Substitutions in a minibinder against a Flavobacteriaceae OB-fold protein

Target, an OB-fold nucleic acid binding domain-containing protein from Flavobacteriaceae: MEAKPEVYLNAETLISHFKNKDENFLEAEKIVSIEGTIKEINSLNNRMTILLEGGVDESACVICDMQTDQTKGLKKFKPKDTIRLKGVFKGFLKDAIFLNCVISQRKINE

Starting design, a 69-residue minibinder: QSFEEKMDKIKKKLEESEEGKEVLEELNERAEKAEKSGKISSLLEAIQVYLNVHLPRFKKEVEKILKEQ

The two are predicted to dock like this:
Amino acid sequence: MEAKPEVYLNAETLISHFKNKDENFLEAEKIVSIEGTIKEINSLNNRMTILLEGGVDESACVICDMQTDQTKGLKKFKPKDTIRLKGVFKGFLKDAIFLNCVISQRKINE
Amino acid sequence: QSFEEKMDKIKKKLEESEEGKEVLEELNERAEKAEKSGKISSLLEAIQVYLNVHLPRFKKEVEKILKEQ
Repeated sequence: MEAKPEVYLNAETLISHFKNKDENFLEAEKIVSIEGTIKEINSLNNRMTILLEGGVDESACVICDMQTDQTKGLKKFKPKDTIRLKGVFKGFLKDAIFLNCVISQRKINE
Repeated sequence: QSFEEKMDKIKKKLEESEEGKEVLEELNERAEKAEKSGKISSLLEAIQVYLNVHLPRFKKEVEKILKEQ
């Protein structure tokens, strides 16, 4: 079994590649550290998800499905805040999708 | 029940609305690649997350189909 390297991306870069049809840019099941500006924090059907902006005037976003133990850490965050997450890339539909996401331990004012 | 049968049921359910039809276009494009690359379960997980955010009523319907025998 081979250990997967950690990949570091920002949301705008990822979305730009997929919108330009560079769909081999990132393979499904890669573990990625993804940083971006929060567009929305969604809590529906017992799932907590963070939507990261895909860029100026860009409707496509990065959807990050959070692990259930991350709910308290997310209370400090609001739309337009910057956040870094780690998760498993699952693919691109109309948005990029990550699962099993956790907040990375970056310095963010309390 | 085969992946093809479940996928056909999901596609049929999505065709029932305009919002679902847009997802169906993307699903059709991705499903062939996912089947060839062996990443079908990744695609199924991705669509469930997508639907939960944008079309939450469809998420429950898709979950029911995926659990059928």

The site spans several target strands and their adjoining loops. Binder helix 3 lies across the target's nonpolar Leu51, Ile63, Ile97 and Leu99, which are bordered by Glu29, Arg47, Asp65 and Lys90. Binder helix 2 meets target Glu23 and the stretch from Phe92 to Lys94. All structures and binding effects here are computed rather than measured, and may be mistaken.

Trial 1 combines V49W and N52L and is predicted to be severely damaging. In the starting design, binder Val49 rests against target Asp65, Ile97 and Leu99, while binder Asn52 hydrogen-bonds to target Asn45 and the Leu44 backbone. The variant cannot be placed reliably. Tryptophan may be too bulky and leucine cannot make those hydrogen bonds, but their effects are not separated.

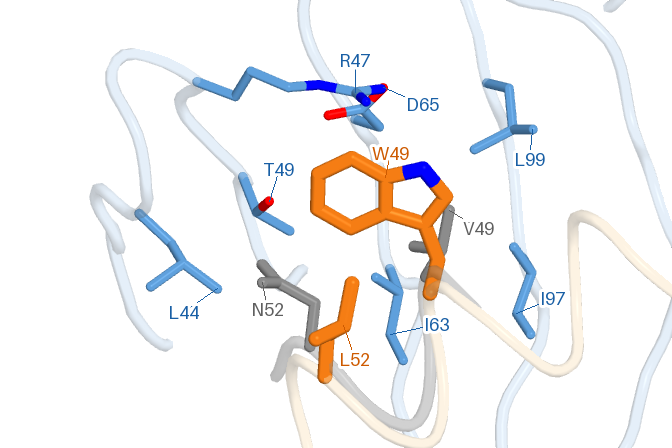
V49W and N52L near target Leu44, Arg47, Asp65 and Ile97, with old side chains gray, new ones orange and target residues blue. Here and below, any dashes link polar atoms that lie close in one sampled model; only those that persist from model to model count as bonds in the text.

In trial 2, A46Y with Y50N makes the modelled interaction much weaker. Binder Ala46 originally sits against target Lys90 and Ile97, and binder Tyr50 covers target Leu93, Lys94, Asp95 and Ile97. No dependable binding geometry emerges. Crowding at position 46, loss of the broad ring at position 50, or both could be responsible.

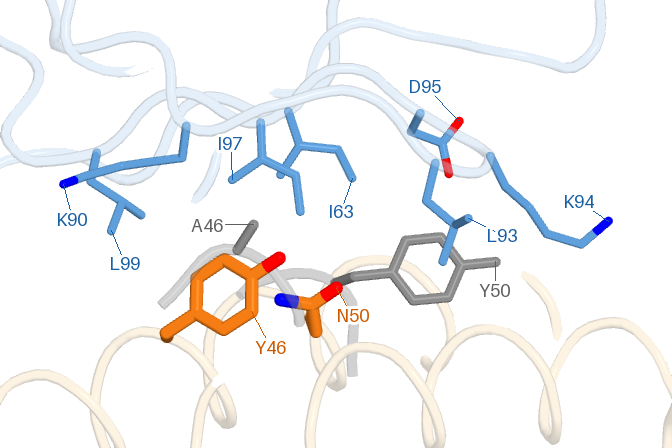
A46Y and Y50N with target Lys90, Leu93, Lys94, Asp95 and Ile97.

Trial 3 pairs A46Y with N52Q and is expected to reduce affinity. Both helix 3 side chains grow, one facing target Lys90 and Ile97, the other target Leu44, Asn45 and Arg47. Glutamine keeps the amide but holds it farther out. The complex is too uncertain to read new contacts from, and neither substitution can be singled out.

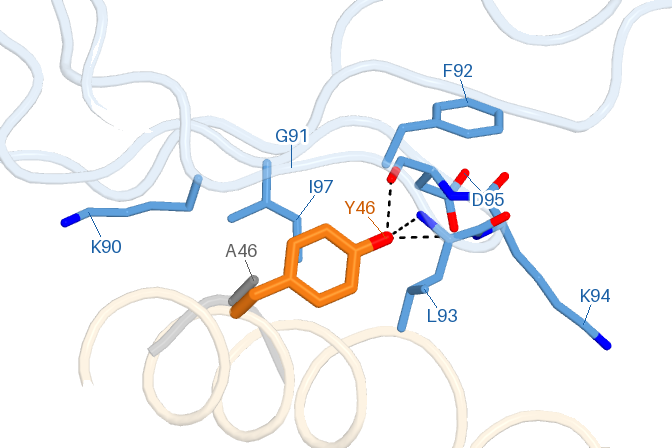
A46Y beside target Lys90 through Asp95 and Ile97.

Trial 4, E45Q, is predicted to be tolerated, with little change. Binder Glu45 forms a salt bridge with target Lys90 and touches Leu99, but also lies near the target's negative Glu29. Glutamine removes that repulsion and replaces the salt bridge with a hydrogen bond, so gain and loss may cancel. The starting design remains the running best.

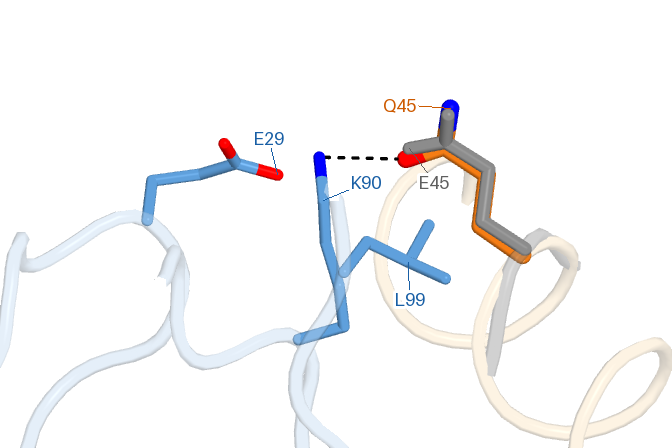
E45Q with target Glu29, Lys90 and Leu99.

With I47V in trial 5, the modelled interaction stays about the same. Valine is one carbon smaller than isoleucine but still reaches target Leu93 from helix 3, suggesting that the extra carbon adds little. The substitution is not kept.

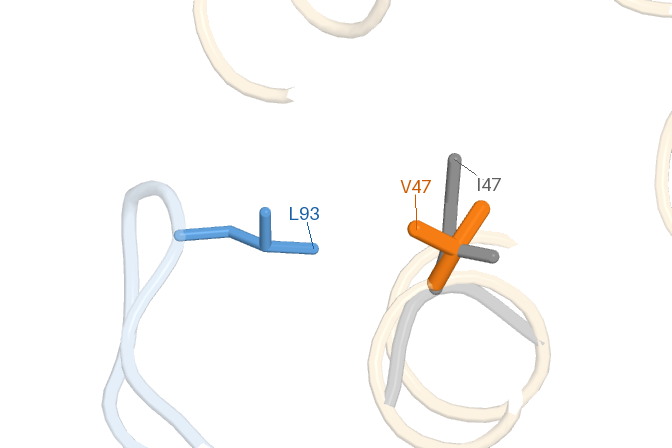
I47V next to target Leu93.

Trial 6, I47T, is also predicted to be tolerated without gain. The more polar threonine keeps the contact with target Leu93. Elsewhere, binder Tyr50 parts from target Ile97, and binder Asn52 from target Asn45 and Arg47, at no evident net cost. The running best retains Ile47.

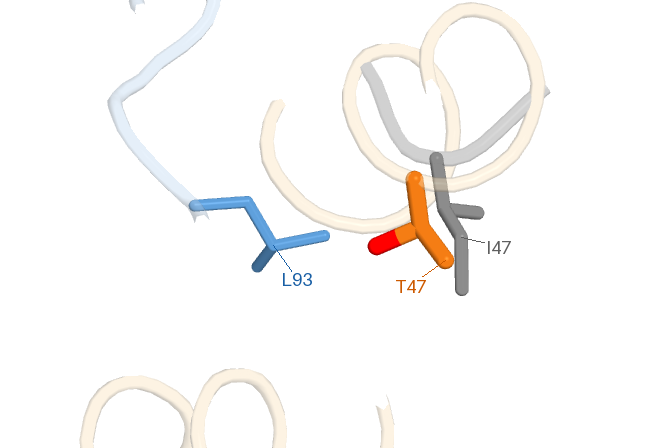
I47T next to target Leu93.

Trial 7 introduces S42A, which is expected to enhance affinity. Binder Ser42 in helix 3 hydrogen-bonds to target Glu29, whereas alanine nestles against both Glu29 and Lys90. Binder Lys59 also ceases to lie near the like-charged target Arg47. Close packing and alanine's preference for helices may outweigh the lost bond. This variant becomes the running best.

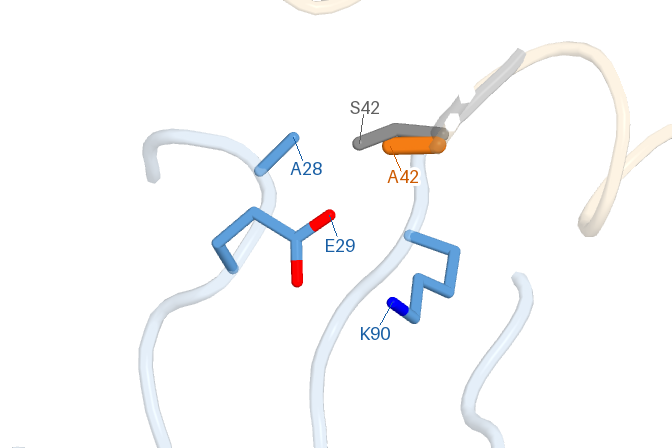
S42A with target Ala28, Glu29 and Lys90.

Trial 8 adds A46Y alone, and the modelled interaction gets weaker. Tyrosine reaches beyond alanine's partners to target Gly91, Phe92, Leu93 and Asp95, hydrogen-bonding to the backbone of the last two. Binder Val23 and Pro56 also gain contacts. However, binder Tyr50 loses target Leu93 and Asp95, and binder Glu26 loses target Lys94. The new ring appears to displace interactions worth more than its own.

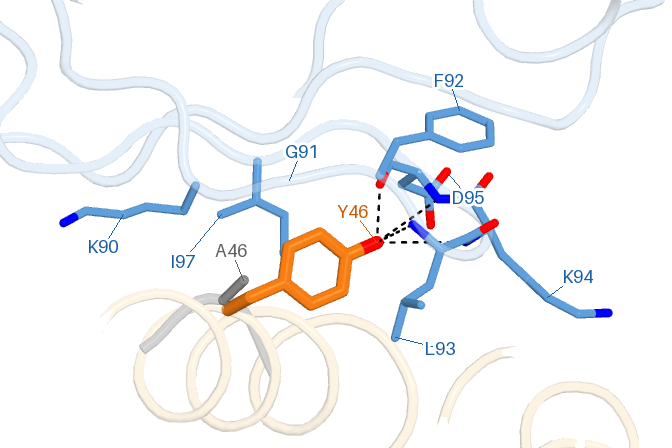
A46Y among target Lys90, Gly91, Phe92, Leu93, Asp95 and Ile97.

In trial 9, K39E is predicted to be damaging. Binder Lys39 in helix 3 hydrogen-bonds to the backbone of target Ala28 and lies against Ala28 and Glu29. Glutamate keeps only the packing with Ala28, and binder Ala46 loses target Lys90. An acid probably fits poorly because it cannot donate that hydrogen bond and brings negative charge toward target Glu29.

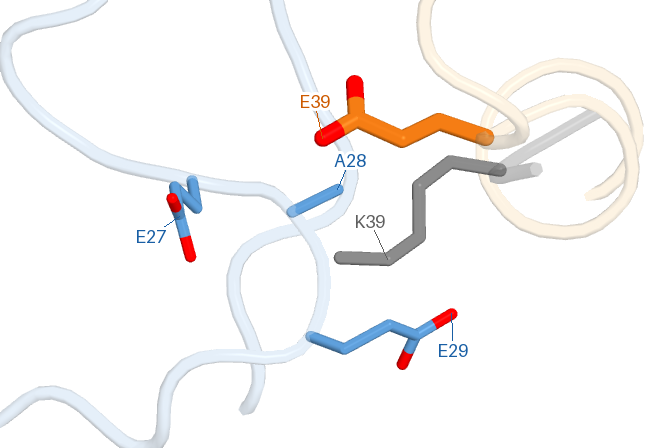
K39E beside target Glu27, Ala28 and Glu29.

Trial 10, A42Y, is expected to reduce affinity sharply. Binder Ala42 fits against target Glu29 and Lys90 with only a methyl group, and the tyrosine variant has no trustworthy placement. A lack of room for the ring is a plausible cause.

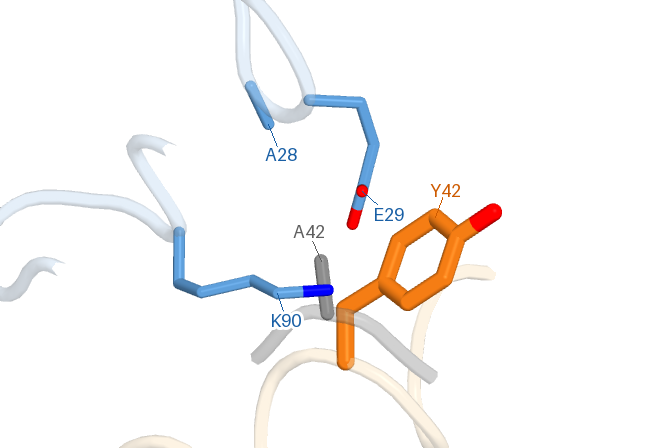
A42Y with target Ala28, Glu29 and Lys90.

With P56N in trial 11, the modelled interaction gets far weaker. Binder Pro56 in helix 4 has no persistent target contact, and the variant's position is uncertain, so contacts do not explain the result. Proline's rigid ring may help set the backbone where helix 3 gives way to helix 4.

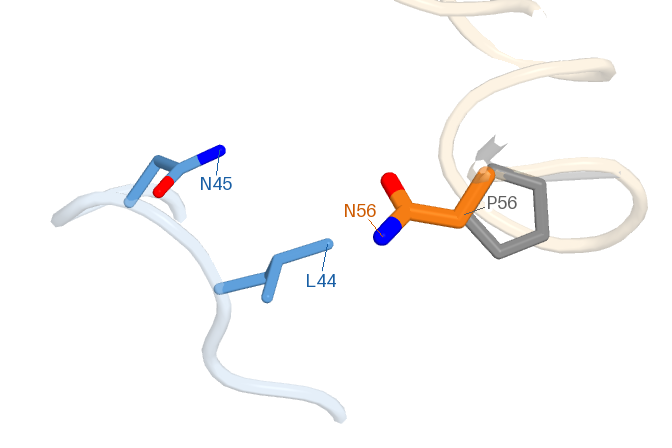
P56N near target Leu44 and Asn45.

Trial 12, N52E, is predicted to be damaging. Binder Asn52 hydrogen-bonds to target Asn45 and touches Arg47. Glutamate gives up that hydrogen bond for a salt bridge with target Arg47 and contact with Leu44, while binder Lys59 again approaches the arginine. The new charge pair may not repay the lost bond and renewed repulsion.

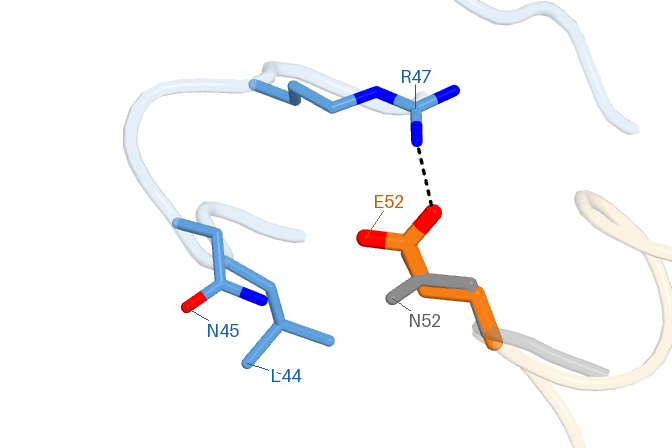
N52E with target Leu44, Asn45 and Arg47.

In trial 13, A46E is expected to reduce affinity. Glutamate retains alanine's contacts, adds target Gly91 and Leu93, and hydrogen-bonds to the target backbone at Phe92 and Leu93. Meanwhile, binder Glu22 and Glu26 lose their hold on target Lys94, and binder Arg30 no longer lies against target Phe92. As with tyrosine, a larger residue here seems to gain contacts at its neighbours' expense.

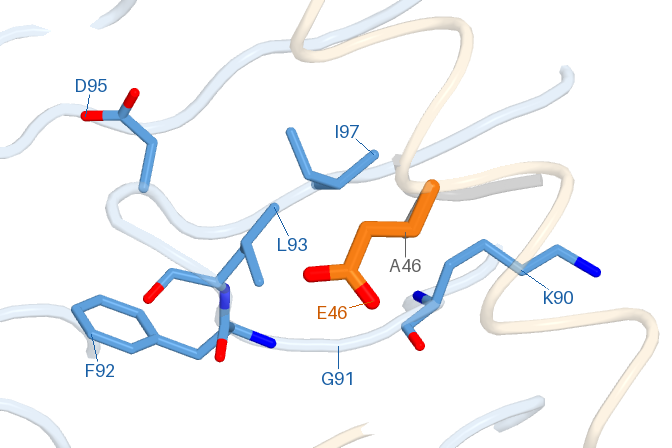
A46E with target Lys90, Gly91, Phe92, Leu93 and Ile97.

Trial 14, A31Q, is predicted to be advantageous. Neither alanine nor glutamine at this helix 2 position contacts the target consistently, so the interface offers no direct explanation. An effect on the binder's own structure is possible. A31Q joins S42A in the running best.

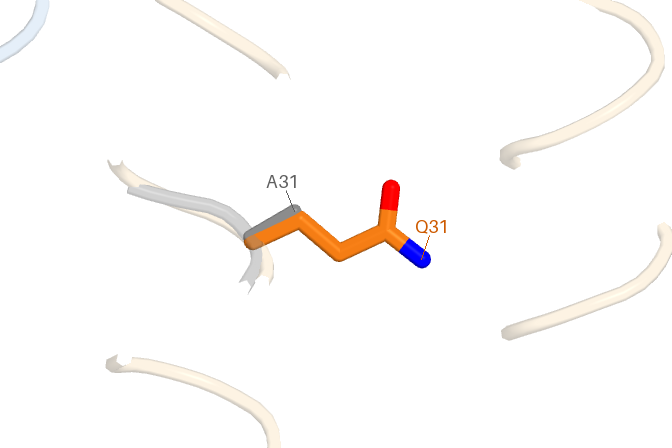
A31Q, with no target residue close enough to be drawn.

Trial 15 combines A42D and I47V, and the modelled interaction gets much weaker. In place of alanine's packing, binder Asp42 makes a salt bridge with target Lys90 but sits near the negative target Glu29. Binder Val47 only grazes target Leu93, while binder Lys39 and Ala46 lose target Ala28 and Lys90, respectively. Since I47V alone is tolerated in the starting design, aspartate is the likelier cause, though a joint effect remains possible.

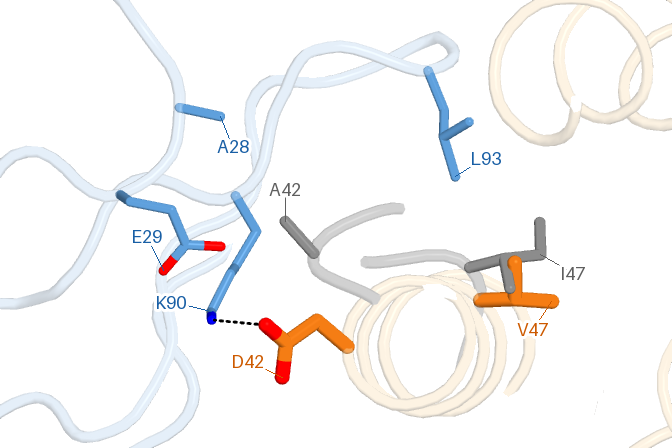
A42D and I47V with target Ala28, Glu29, Lys90 and Leu93.

In trial 16, N52Y is expected to leave affinity essentially unchanged. In the running best, binder Asn52 now makes only marginal contact with target Leu44 and Arg47. Tyrosine hydrogen-bonds to the backbone of that leucine and lies against target Arg47 and Thr49. There appears to be room for a ring but no net benefit, and it is not carried forward.

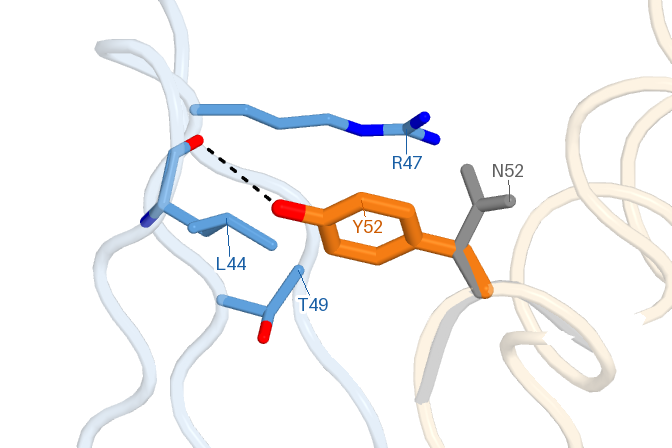
N52Y with target Leu44, Arg47 and Thr49.

Trial 17, R30V with A46F, is predicted to be severely damaging. Binder Arg30 in helix 2 forms a salt bridge with target Glu23 and a hydrogen bond to the Phe92 backbone, neither of which a valine side chain can supply. Phenylalanine may crowd position 46 as tyrosine seems to. Without a reliable model of the complex, both explanations remain tentative.

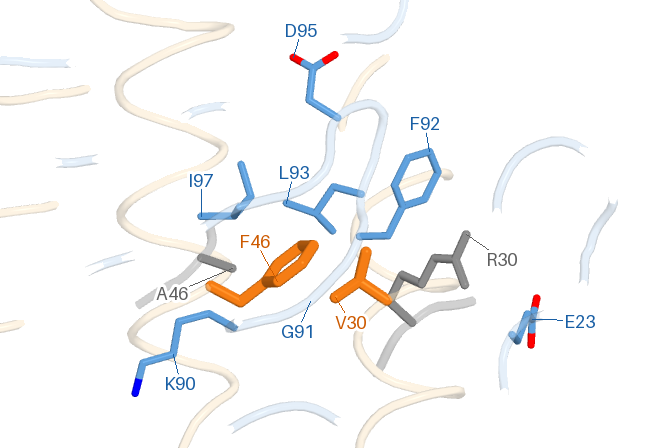
R30V and A46F laid onto the earlier design's pose, near target Glu23, Lys90, Phe92 and Ile97.

In trial 18, R30K with S41K makes the modelled interaction stronger. Binder Lys30 preserves arginine's links to target Glu23 and the Phe92 backbone, but leans on Leu93 instead of Phe92. Position 41 in binder helix 3 has no lasting target contact before or after, and binder Ala42 loses target Lys90. The gain could come from the shifted packing or indirectly from binder Lys41. Both substitutions are kept.

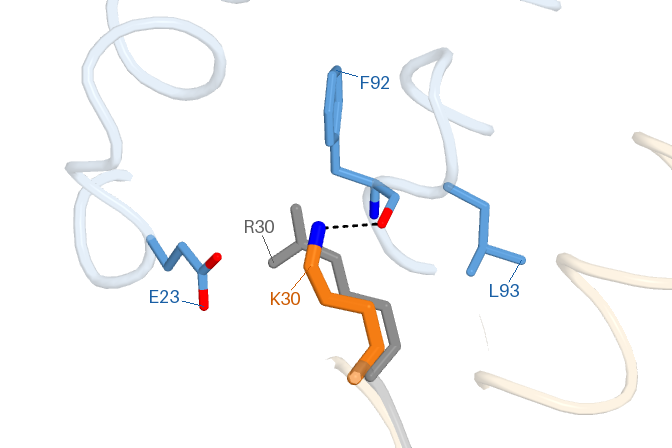
R30K with target Glu23, Phe92 and Leu93.

The best design overall carries R30K, A31Q, S41K and S42A. Its interface is modelled with confidence, and its predicted interaction is much stronger than that of the starting design.

Final design: QSFEEKMDKIKKKLEESEEGKEVLEELNEKQEKAEKSGKIKALLEAIQVYLNVHLPRFKKEVEKILKEQ

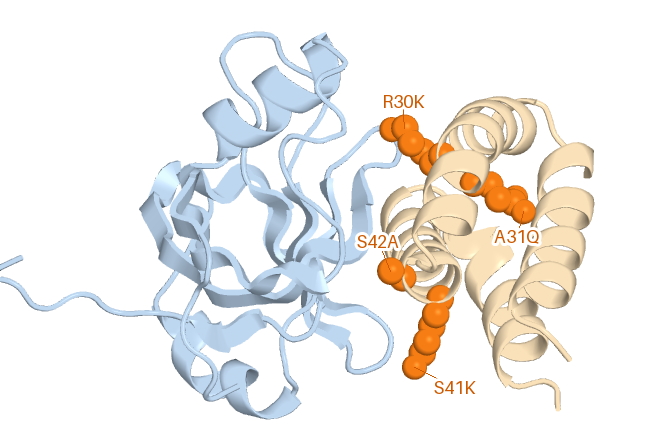
The whole final complex, with the target pale blue, the binder pale orange and side chains that differ from the start as orange spheres.

The predictions favor a binder whose helix 3 covers the target's nonpolar patch and Leu93 with a small Ala46, branched Val49 and Val53, and aromatic Tyr50. Polar binder residues surround this core: Glu22 pairs with target Lys94, Glu45 or a glutamine with target Lys90, and His54 with target Asp95. Favored designs also have a long, positive side chain at binder position 30 for target Glu23 and the Phe92 backbone, and lysine at position 39 for the target Ala28 backbone. Binder position 47 accepts valine or threonine, and position 52 accepts tyrosine.

The models prefer alanine at binder position 42, with glutamine at 31 and proline at 56 despite their lack of steady target contacts. They argue against bulky residues at 42 and 46 and acids at 39, 46, 52 and probably 42, even where these add hydrogen bonds or salt bridges.